Biochemist: The target is hypoxanthine-guanine phosphoribosyltransferase from Mycoplasma pneumoniae: MGIKSIIIDQKQVEAGCNAALKWCNEHFAGKQVIVLGILKGCIPFLGKLISQFTFDLQLDFVAVASYHGGSRQQEAPKIVLDMSHDPKGKDILLIEDIVDSGRSIKLVLDLLHTRKAKSVILVSFIEKLKPREADIKVDYSCFKNQDEFLVGFGLDYQGFYRNLPYVGVFDPEDN

The starting nanobody, numbered sequentially along its chain: EVQLVESGGGVVQPGGSLRLSCVASRITVSDYAMAWYRQTPGNQRDWLATILSPGSTAYADSVKGRFTVSRDNAKNTVYLQMNSLRPEDTALYYCRDVDNGYWGQGTLVTVSS

Here is the predicted structure of the unmutated complex.
Amino acid sequence: MGIKSIIIDQKQVEAGCNAALKWCNEHFAGKQVIVLGILKGCIPFLGKLISQFTFDLQLDFVAVASYHGGSRQQEAPKIVLDMSHDPKGKDILLIEDIVDSGRSIKLVLDLLHTRKAKSVILVSFIEKLKPREADIKVDYSCFKNQDEFLVGFGLDYQGFYRNLPYVGVFDPEDN
Amino acid sequence: EVQLVESGGGVVQPGGSLRLSCVASRITVSDYAMAWYRQTPGNQRDWLATILSPGSTAYADSVKGRFTVSRDNAKNTVYLQMNSLRPEDTALYYCRDVDNGYWGQGTLVTVSS
């Protein structure tokens, strides 16, 4: 078993999505945008938003996986599915489920910078409350969380729970 | 220990207005999504309004246009302004720190003539 408590219930998920939607529509009004989702976790959040965006957009995705290098102890993120549209000169709306360490985000931001995107706006469903670790700035977050292990609404444990319509605190060792 | 203390409830006539306050301790209200719920006897708590950390707001359809959620960061306080009150708004009103799952004790609002 493992879900100890529901912290962001289904109604709050809807409220957060509606507020993020309004923010994005106002911020990107009159612009042509690449909406870039970070798979797989972005899907529930992006799914609540995408059909309600009022600006011109191309939808795209990128997937990042953790990788254990042979002689290295640290995990290094690696692009395992690249975006298909050219971001050069484009305004980018980057959609993430949660910003924690920022390692995956940093890789994607660096990629977009190298490819000369005009601007990148990062919108996350959840932002962990941590000291600023690098030059990672979250431009909008629906919710902030201290330091709990979370599942639901795109957040997973071993690929499970992404489909929950809420966010809960999870204990992997609870049986 | 996080505490959320609601106040401002009372008896009001239909069509009247009331302002609820939620004073927080041990958290900073601007760091978290803060929400108002209400509960009638025998029912689940119903969500009403949320103010997110960035300041964005969202409302349940039943209160949109009549209720306004706001906050005063200097006082570490969240407000619910309730206008055009109806008898069906009679309930126990709760403040919630959504992100961390904390609830206040509630304040009673009675709308009757």

Structural biologist: All structures and binding effects here are computed, not measured.

Biochemist: Does mutating the nanobody's threonine 50 to asparagine and aspartate 99 to glutamine at least match the starting sequence?

Structural biologist: No, it is predicted to fall short. In CDR2, Thr50 hydrogen-bonds to target Gln12. In CDR3, Asp99 lies against target Phe143 and Lys144, bonding to the latter's backbone. Both replacements are polar, but the variant has no reliable pose.

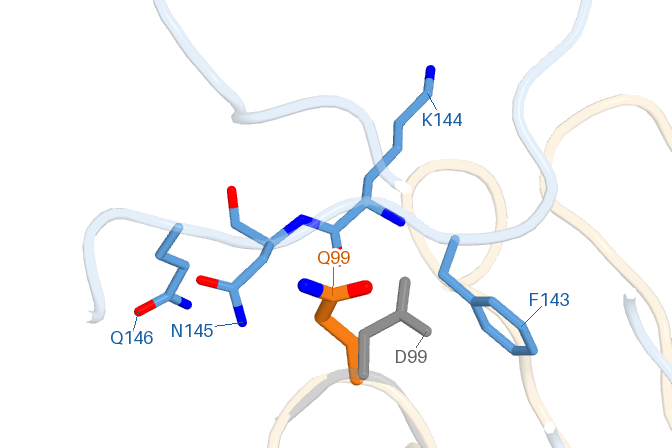
Aspartate 99 to glutamine, overlaid on the earlier pose near Phe143 and Lys144, with the old side chain gray, the new orange and target residues blue. Only one of the repeated predictions is pictured each time, with dashes for its possible hydrogen bonds; the discussion ignores those that don't recur across predictions.

Biochemist: What happens with proline 54 to asparagine and aspartate 99 to valine?

Structural biologist: Predicted binding decreases, and placement is uncertain. CDR2 gives up the rigid proline touching target Tyr140, and valine's side chain cannot hydrogen-bond. Either could matter.

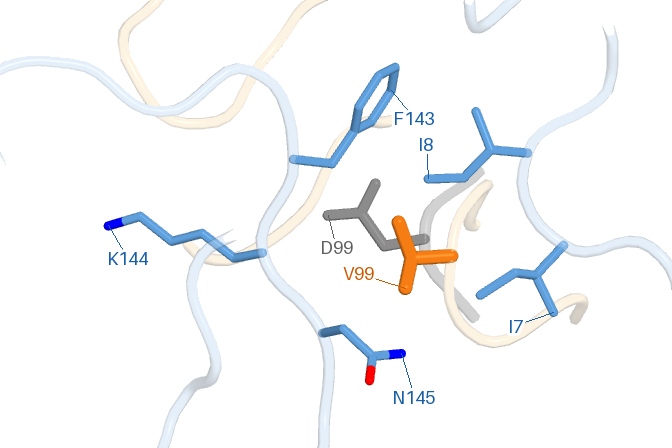
Aspartate 99 to valine, near target Phe143 and Lys144.

Biochemist: Is tyrosine 32 to arginine with aspartate 99 to glycine an improvement?

Structural biologist: Yes, a large predicted improvement, making this the parent sequence. In CDR1, Tyr32 meets target Leu129 and hydrogen-bonds to Gln146, whereas arginine only grazes Leu129 and Lys144. Gly99's backbone bonds to target Asn145, as does neighboring Asn100, although framework Tyr37 loses its bond to target Gln12. Glycine may let CDR3 settle against the strand, but neither mutation is isolated.

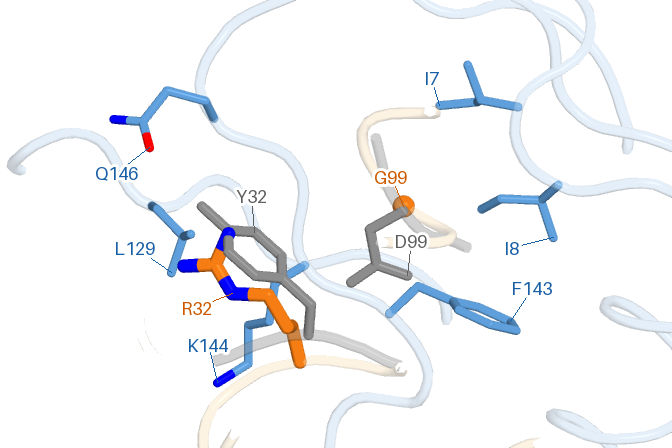
Tyrosine 32 to arginine and aspartate 99 to glycine, near target Leu129, Phe143 and Lys144.

Biochemist: Does leucine 52 to phenylalanine with glycine 99 to tyrosine hold up against that parent?

Structural biologist: No, it is predicted to fall far short, without a dependable pose. CDR2's Leu52 rests on target Phe143, which could suit an aromatic partner. Tyrosine may crowd the spot where Gly99 approaches target Asn145.

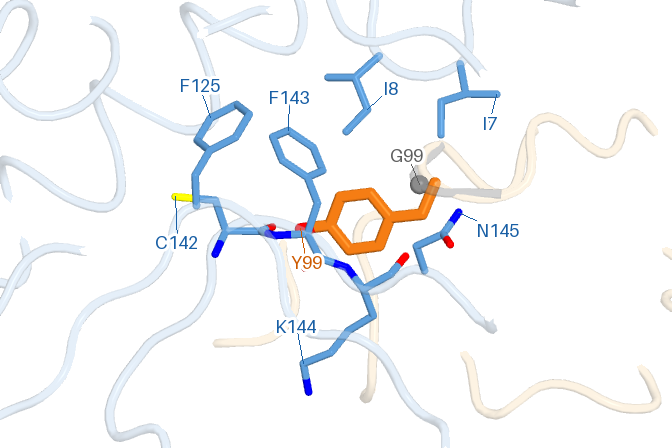
Glycine 99 to tyrosine, overlaid on the earlier pose near target Phe143 and Asn145.

Biochemist: What follows from leucine 52 to isoleucine and valine 98 to methionine?

Structural biologist: Predicted binding drops sharply, with no trustworthy pose. CDR3's Val98 nestles among target Ile8, Gln12 and Phe143. Both mutations stay hydrophobic and flank Phe143, so shape may be the problem.

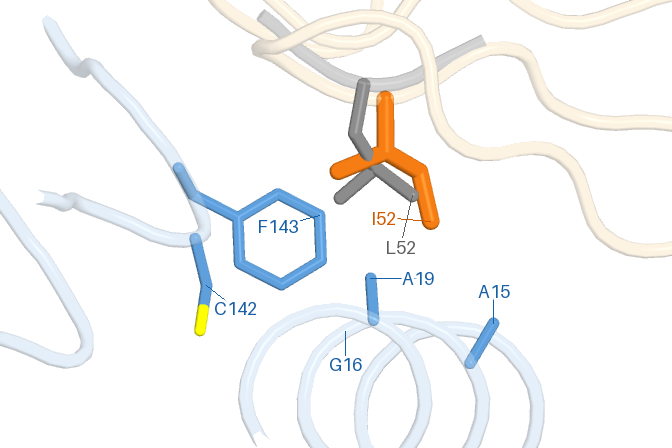
Leucine 52 to isoleucine, near target Ala15, Ala19 and Phe143.

Biochemist: Does leucine 52 to histidine with arginine 96 to phenylalanine improve things?

Structural biologist: No, a large predicted regression, with no settled pose. CDR3's Arg96 forms a salt bridge with target Asp9 and hydrogen-bonds to the backbone of Ile6 and Ile7. Phenylalanine can do neither, and histidine brings polarity beside target Phe143.

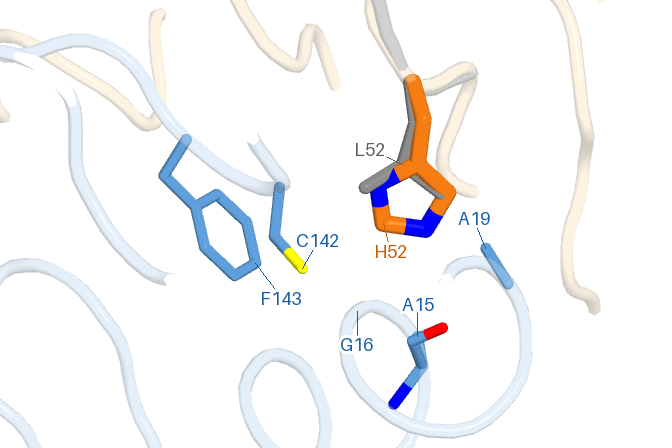
Leucine 52 to histidine, overlaid on the earlier pose near target Ala15 and Phe143.

Biochemist: Does valine 98 to tryptophan with asparagine 100 to glutamine clear the parent's bar?

Structural biologist: No, it misses by far in the prediction, and docking is uncertain. Tryptophan may overfill valine's niche, while the longer glutamine could disturb Asn100's bonds to target Asn145 and the Gln146 backbone.

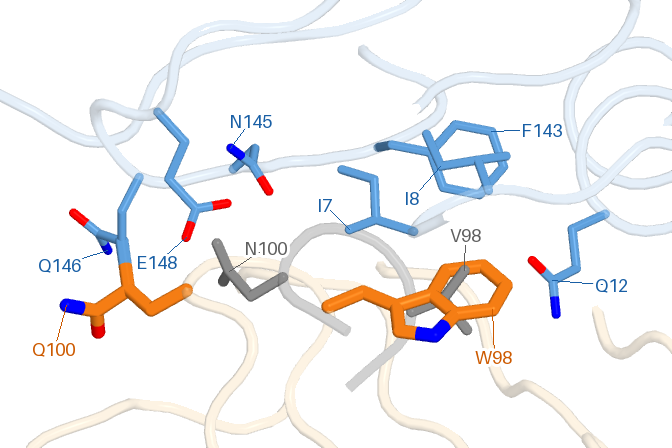
Valine 98 to tryptophan and asparagine 100 to glutamine, near target Ile8, Phe143 and Asn145.

Biochemist: What about arginine 32 to threonine and valine 98 to glutamine?

Structural biologist: Computed binding falls steeply, leaving no credible pose. Arg32 has little contact to lose, so I suspect the polar glutamine between target Ile8 and Phe143.

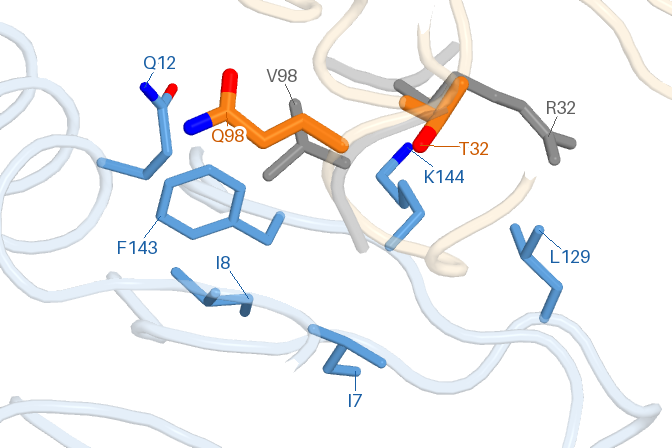
Valine 98 to glutamine and arginine 32 to threonine, overlaid on the earlier pose near target Ile8, Leu129 and Phe143.

Biochemist: Is aspartate 31 to glutamate with glycine 99 to aspartate a step forward?

Structural biologist: No, a large predicted step back, with placement unresolved. CDR1's Asp31 bonds to target Lys144 through its backbone, which glutamate retains. Asp99 is accommodated in the starting design, but may disrupt the arrangement Gly99 adopts beside target Asn145.

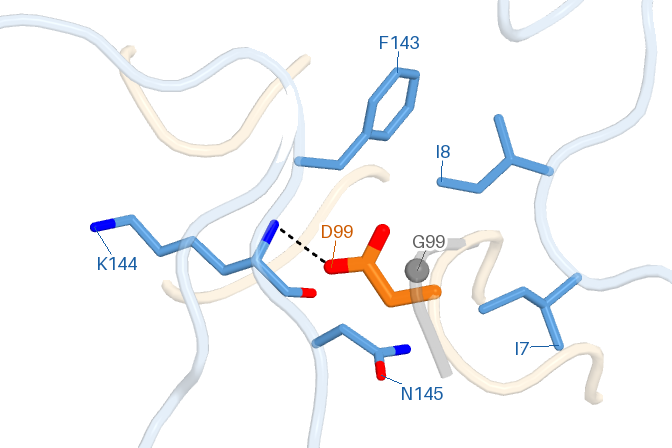
Glycine 99 to aspartate, near target Lys144 and Asn145.

Biochemist: Does valine 98 to isoleucine with glycine 99 to asparagine keep pace with the parent?

Structural biologist: No, it is predicted to trail badly and lacks a convincing pose. Both add bulk where CDR3 meets target Ile8, Phe143 and Asn145, suggesting little spare room.

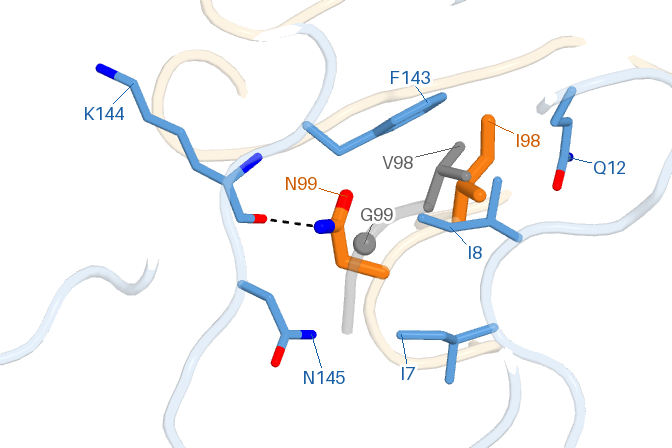
Valine 98 to isoleucine and glycine 99 to asparagine, near target Ile8, Phe143 and Asn145.

Biochemist: How does binding respond to serine 53 to alanine and alanine 58 to lysine, both in CDR2?

Structural biologist: It is predicted to weaken greatly, with no firm pose. Ser53 only brushes target Lys144, while Ala58 sits against Ala15 on the target's helix, where a long, charged lysine may not fit.

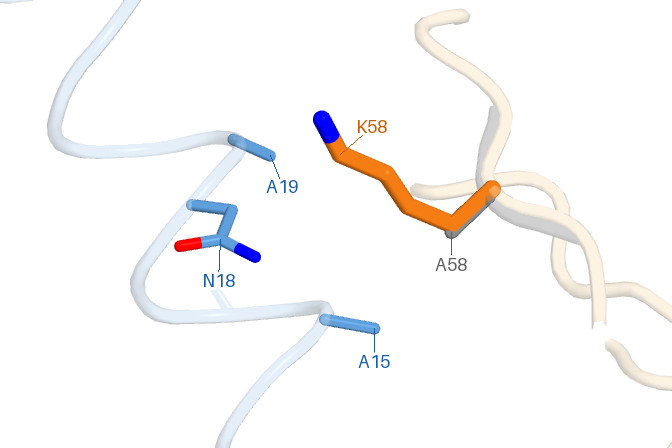
Alanine 58 to lysine, overlaid on the earlier pose near target Ala15 and Ala19.

Biochemist: Does serine 53 to threonine with valine 98 to serine bind better?

Structural biologist: No, far worse in the prediction, and the pose is unreliable. Threonine is a modest change at a light contact, whereas serine probably leaves the niche by target Ile8 and Phe143 underfilled.

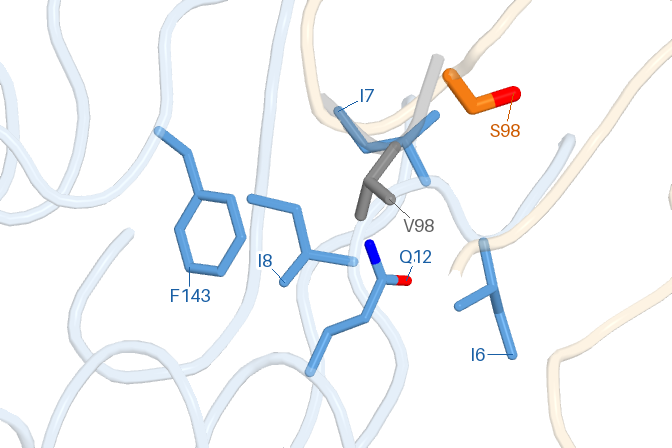
Valine 98 to serine, near target Ile8, Gln12 and Phe143.

Biochemist: Is serine 56 to alanine with asparagine 100 to threonine at least the parent's equal?

Structural biologist: Yes, it is predicted to surpass it by far and becomes the parent. CDR2's Ser56 skims target Ala19 and Tyr140, while the nonpolar alanine packs against Ala19. Thr100 trades asparagine's hydrogen bonds for a backbone-to-backbone bond with target Lys144, and rests against Asn145 and Gln146. Leu52 also gains contact with the target's helix, though Pro54 leaves Tyr140. Threonine's preference for extended backbones may help, but the credit cannot be divided.

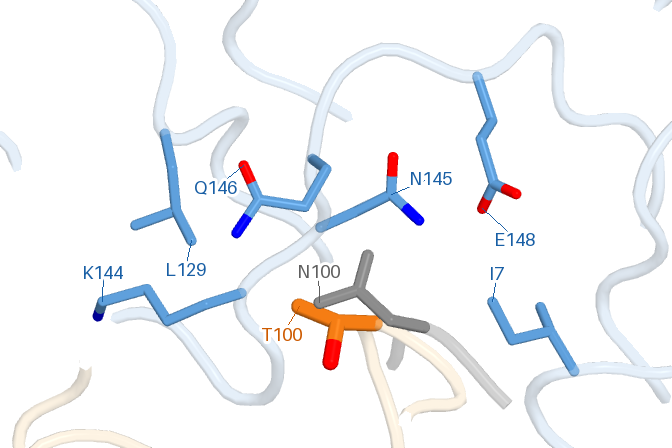
Asparagine 100 to threonine, near target Lys144, Asn145 and Gln146.

Biochemist: What do leucine 52 to phenylalanine and serine 53 to aspartate do?

Structural biologist: Predicted binding increases, and both carry into the new parent. Phe52 keeps leucine's contacts with target Ala15, Ala19 and Phe143 and adds Gly16, whose lack of a side chain may leave room for a ring. Asp53 retains the backbone bond to target Tyr140 that serine makes in the preceding parent. Phenylalanine's earlier setback may therefore reflect the accompanying Tyr99.

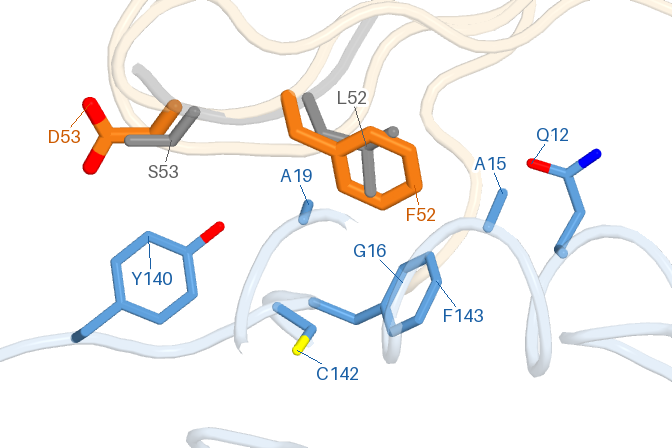
Leucine 52 to phenylalanine and serine 53 to aspartate, near target Gly16, Tyr140 and Phe143.

Biochemist: Does arginine 32 to tryptophan with glycine 99 to alanine improve on that?

Structural biologist: No, a large predicted regression. Arg32 by now leans on target Lys144, whereas tryptophan meets Leu129. Ala99 keeps the backbone bond to target Asn145, but Thr100 and Asp53 lose their backbone bonds and Ala56 leaves target Ala19. Added bulk may shift the nanobody, and new framework contacts apparently do not compensate.

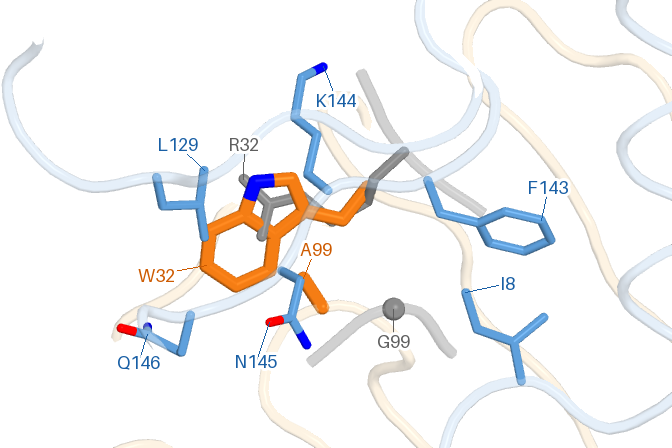
Arginine 32 to tryptophan and glycine 99 to alanine, near target Leu129, Lys144 and Asn145.

Biochemist: Does aspartate 53 to serine with proline 54 to alanine meet the parent's standard?

Structural biologist: Yes, it roughly matches it in the prediction, and the parent stays. Asp53's bond to target Tyr140 and Pro54's current packing against target Trp23 both fade to glancing contacts. This edge seems tolerant, suggesting that Phe52 drives the earlier gain.

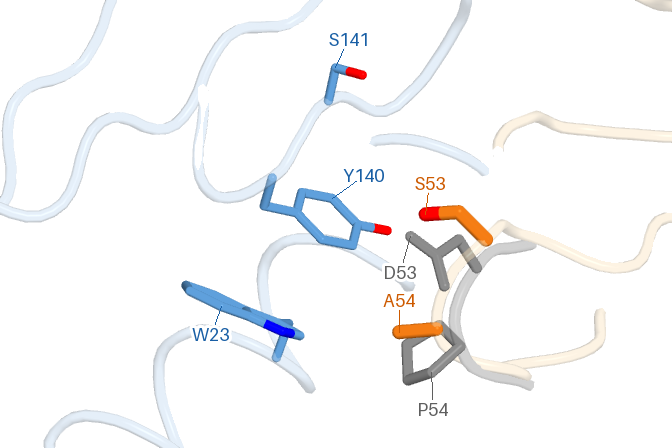
Aspartate 53 to serine and proline 54 to alanine, near target Trp23 and Tyr140.

Biochemist: What happens with aspartate 53 to leucine and glycine 99 to isoleucine?

Structural biologist: Predicted binding plummets, and no clear pose emerges. Both parent residues bond through their backbones, to target Tyr140 and Asn145 respectively. Branched isoleucine may obstruct the approach to Asn145, though leucine could contribute.

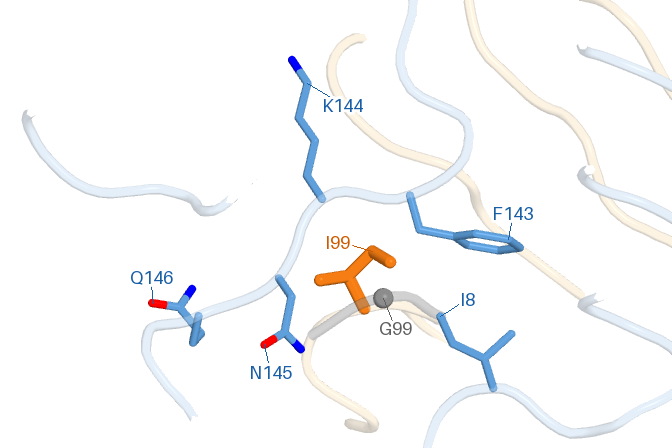
Glycine 99 to isoleucine, near target Phe143 and Asn145.

Biochemist: Which design is best overall?

Structural biologist: The one carrying Arg32, Phe52, Asp53, Ala56, Gly99 and Thr100, with a confidently modelled interface and far better predicted binding than the start: EVQLVESGGGVVQPGGSLRLSCVASRITVSDRAMAWYRQTPGNQRDWLATIFDPGATAYADSVKGRFTVSRDNAKNTVYLQMNSLRPEDTALYYCRDVGTGYWGQGTLVTVSS

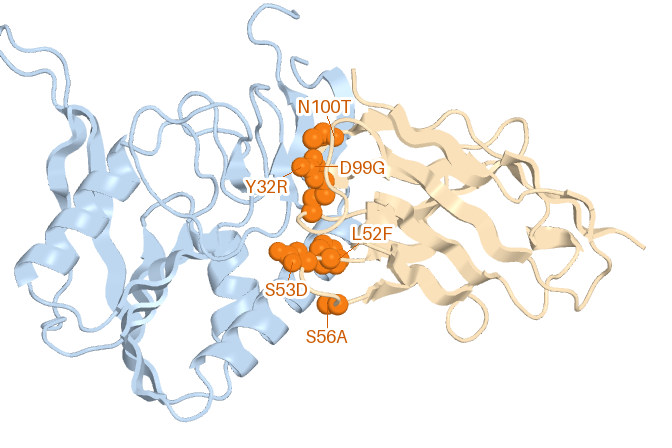
The final complex, with the target pale blue, the binder pale orange and side chains differing from the start as orange spheres.

Biochemist: What does this target want from a binder?

Structural biologist: The predictions favor nonpolar packing around target Phe143 and the adjacent helix: phenylalanine at binder position 52, valine at 98, and alanine at 33 and 56. Along target Lys144 and Asn145 they favor backbone hydrogen bonds, with glycine at 99 and threonine at 100, plus Arg32 against Lys144. Polar support comes from binder Arg96 to the target's Ile7 backbone, Tyr37 to Asp9, and Thr50 to Gln12. Positions 53 and 54 tolerate serine and alanine together.

They disfavor replacing Val98 or Gly99, losing Arg96, or putting lysine at 58. Because mutations always come in pairs, these single-position preferences remain inferences.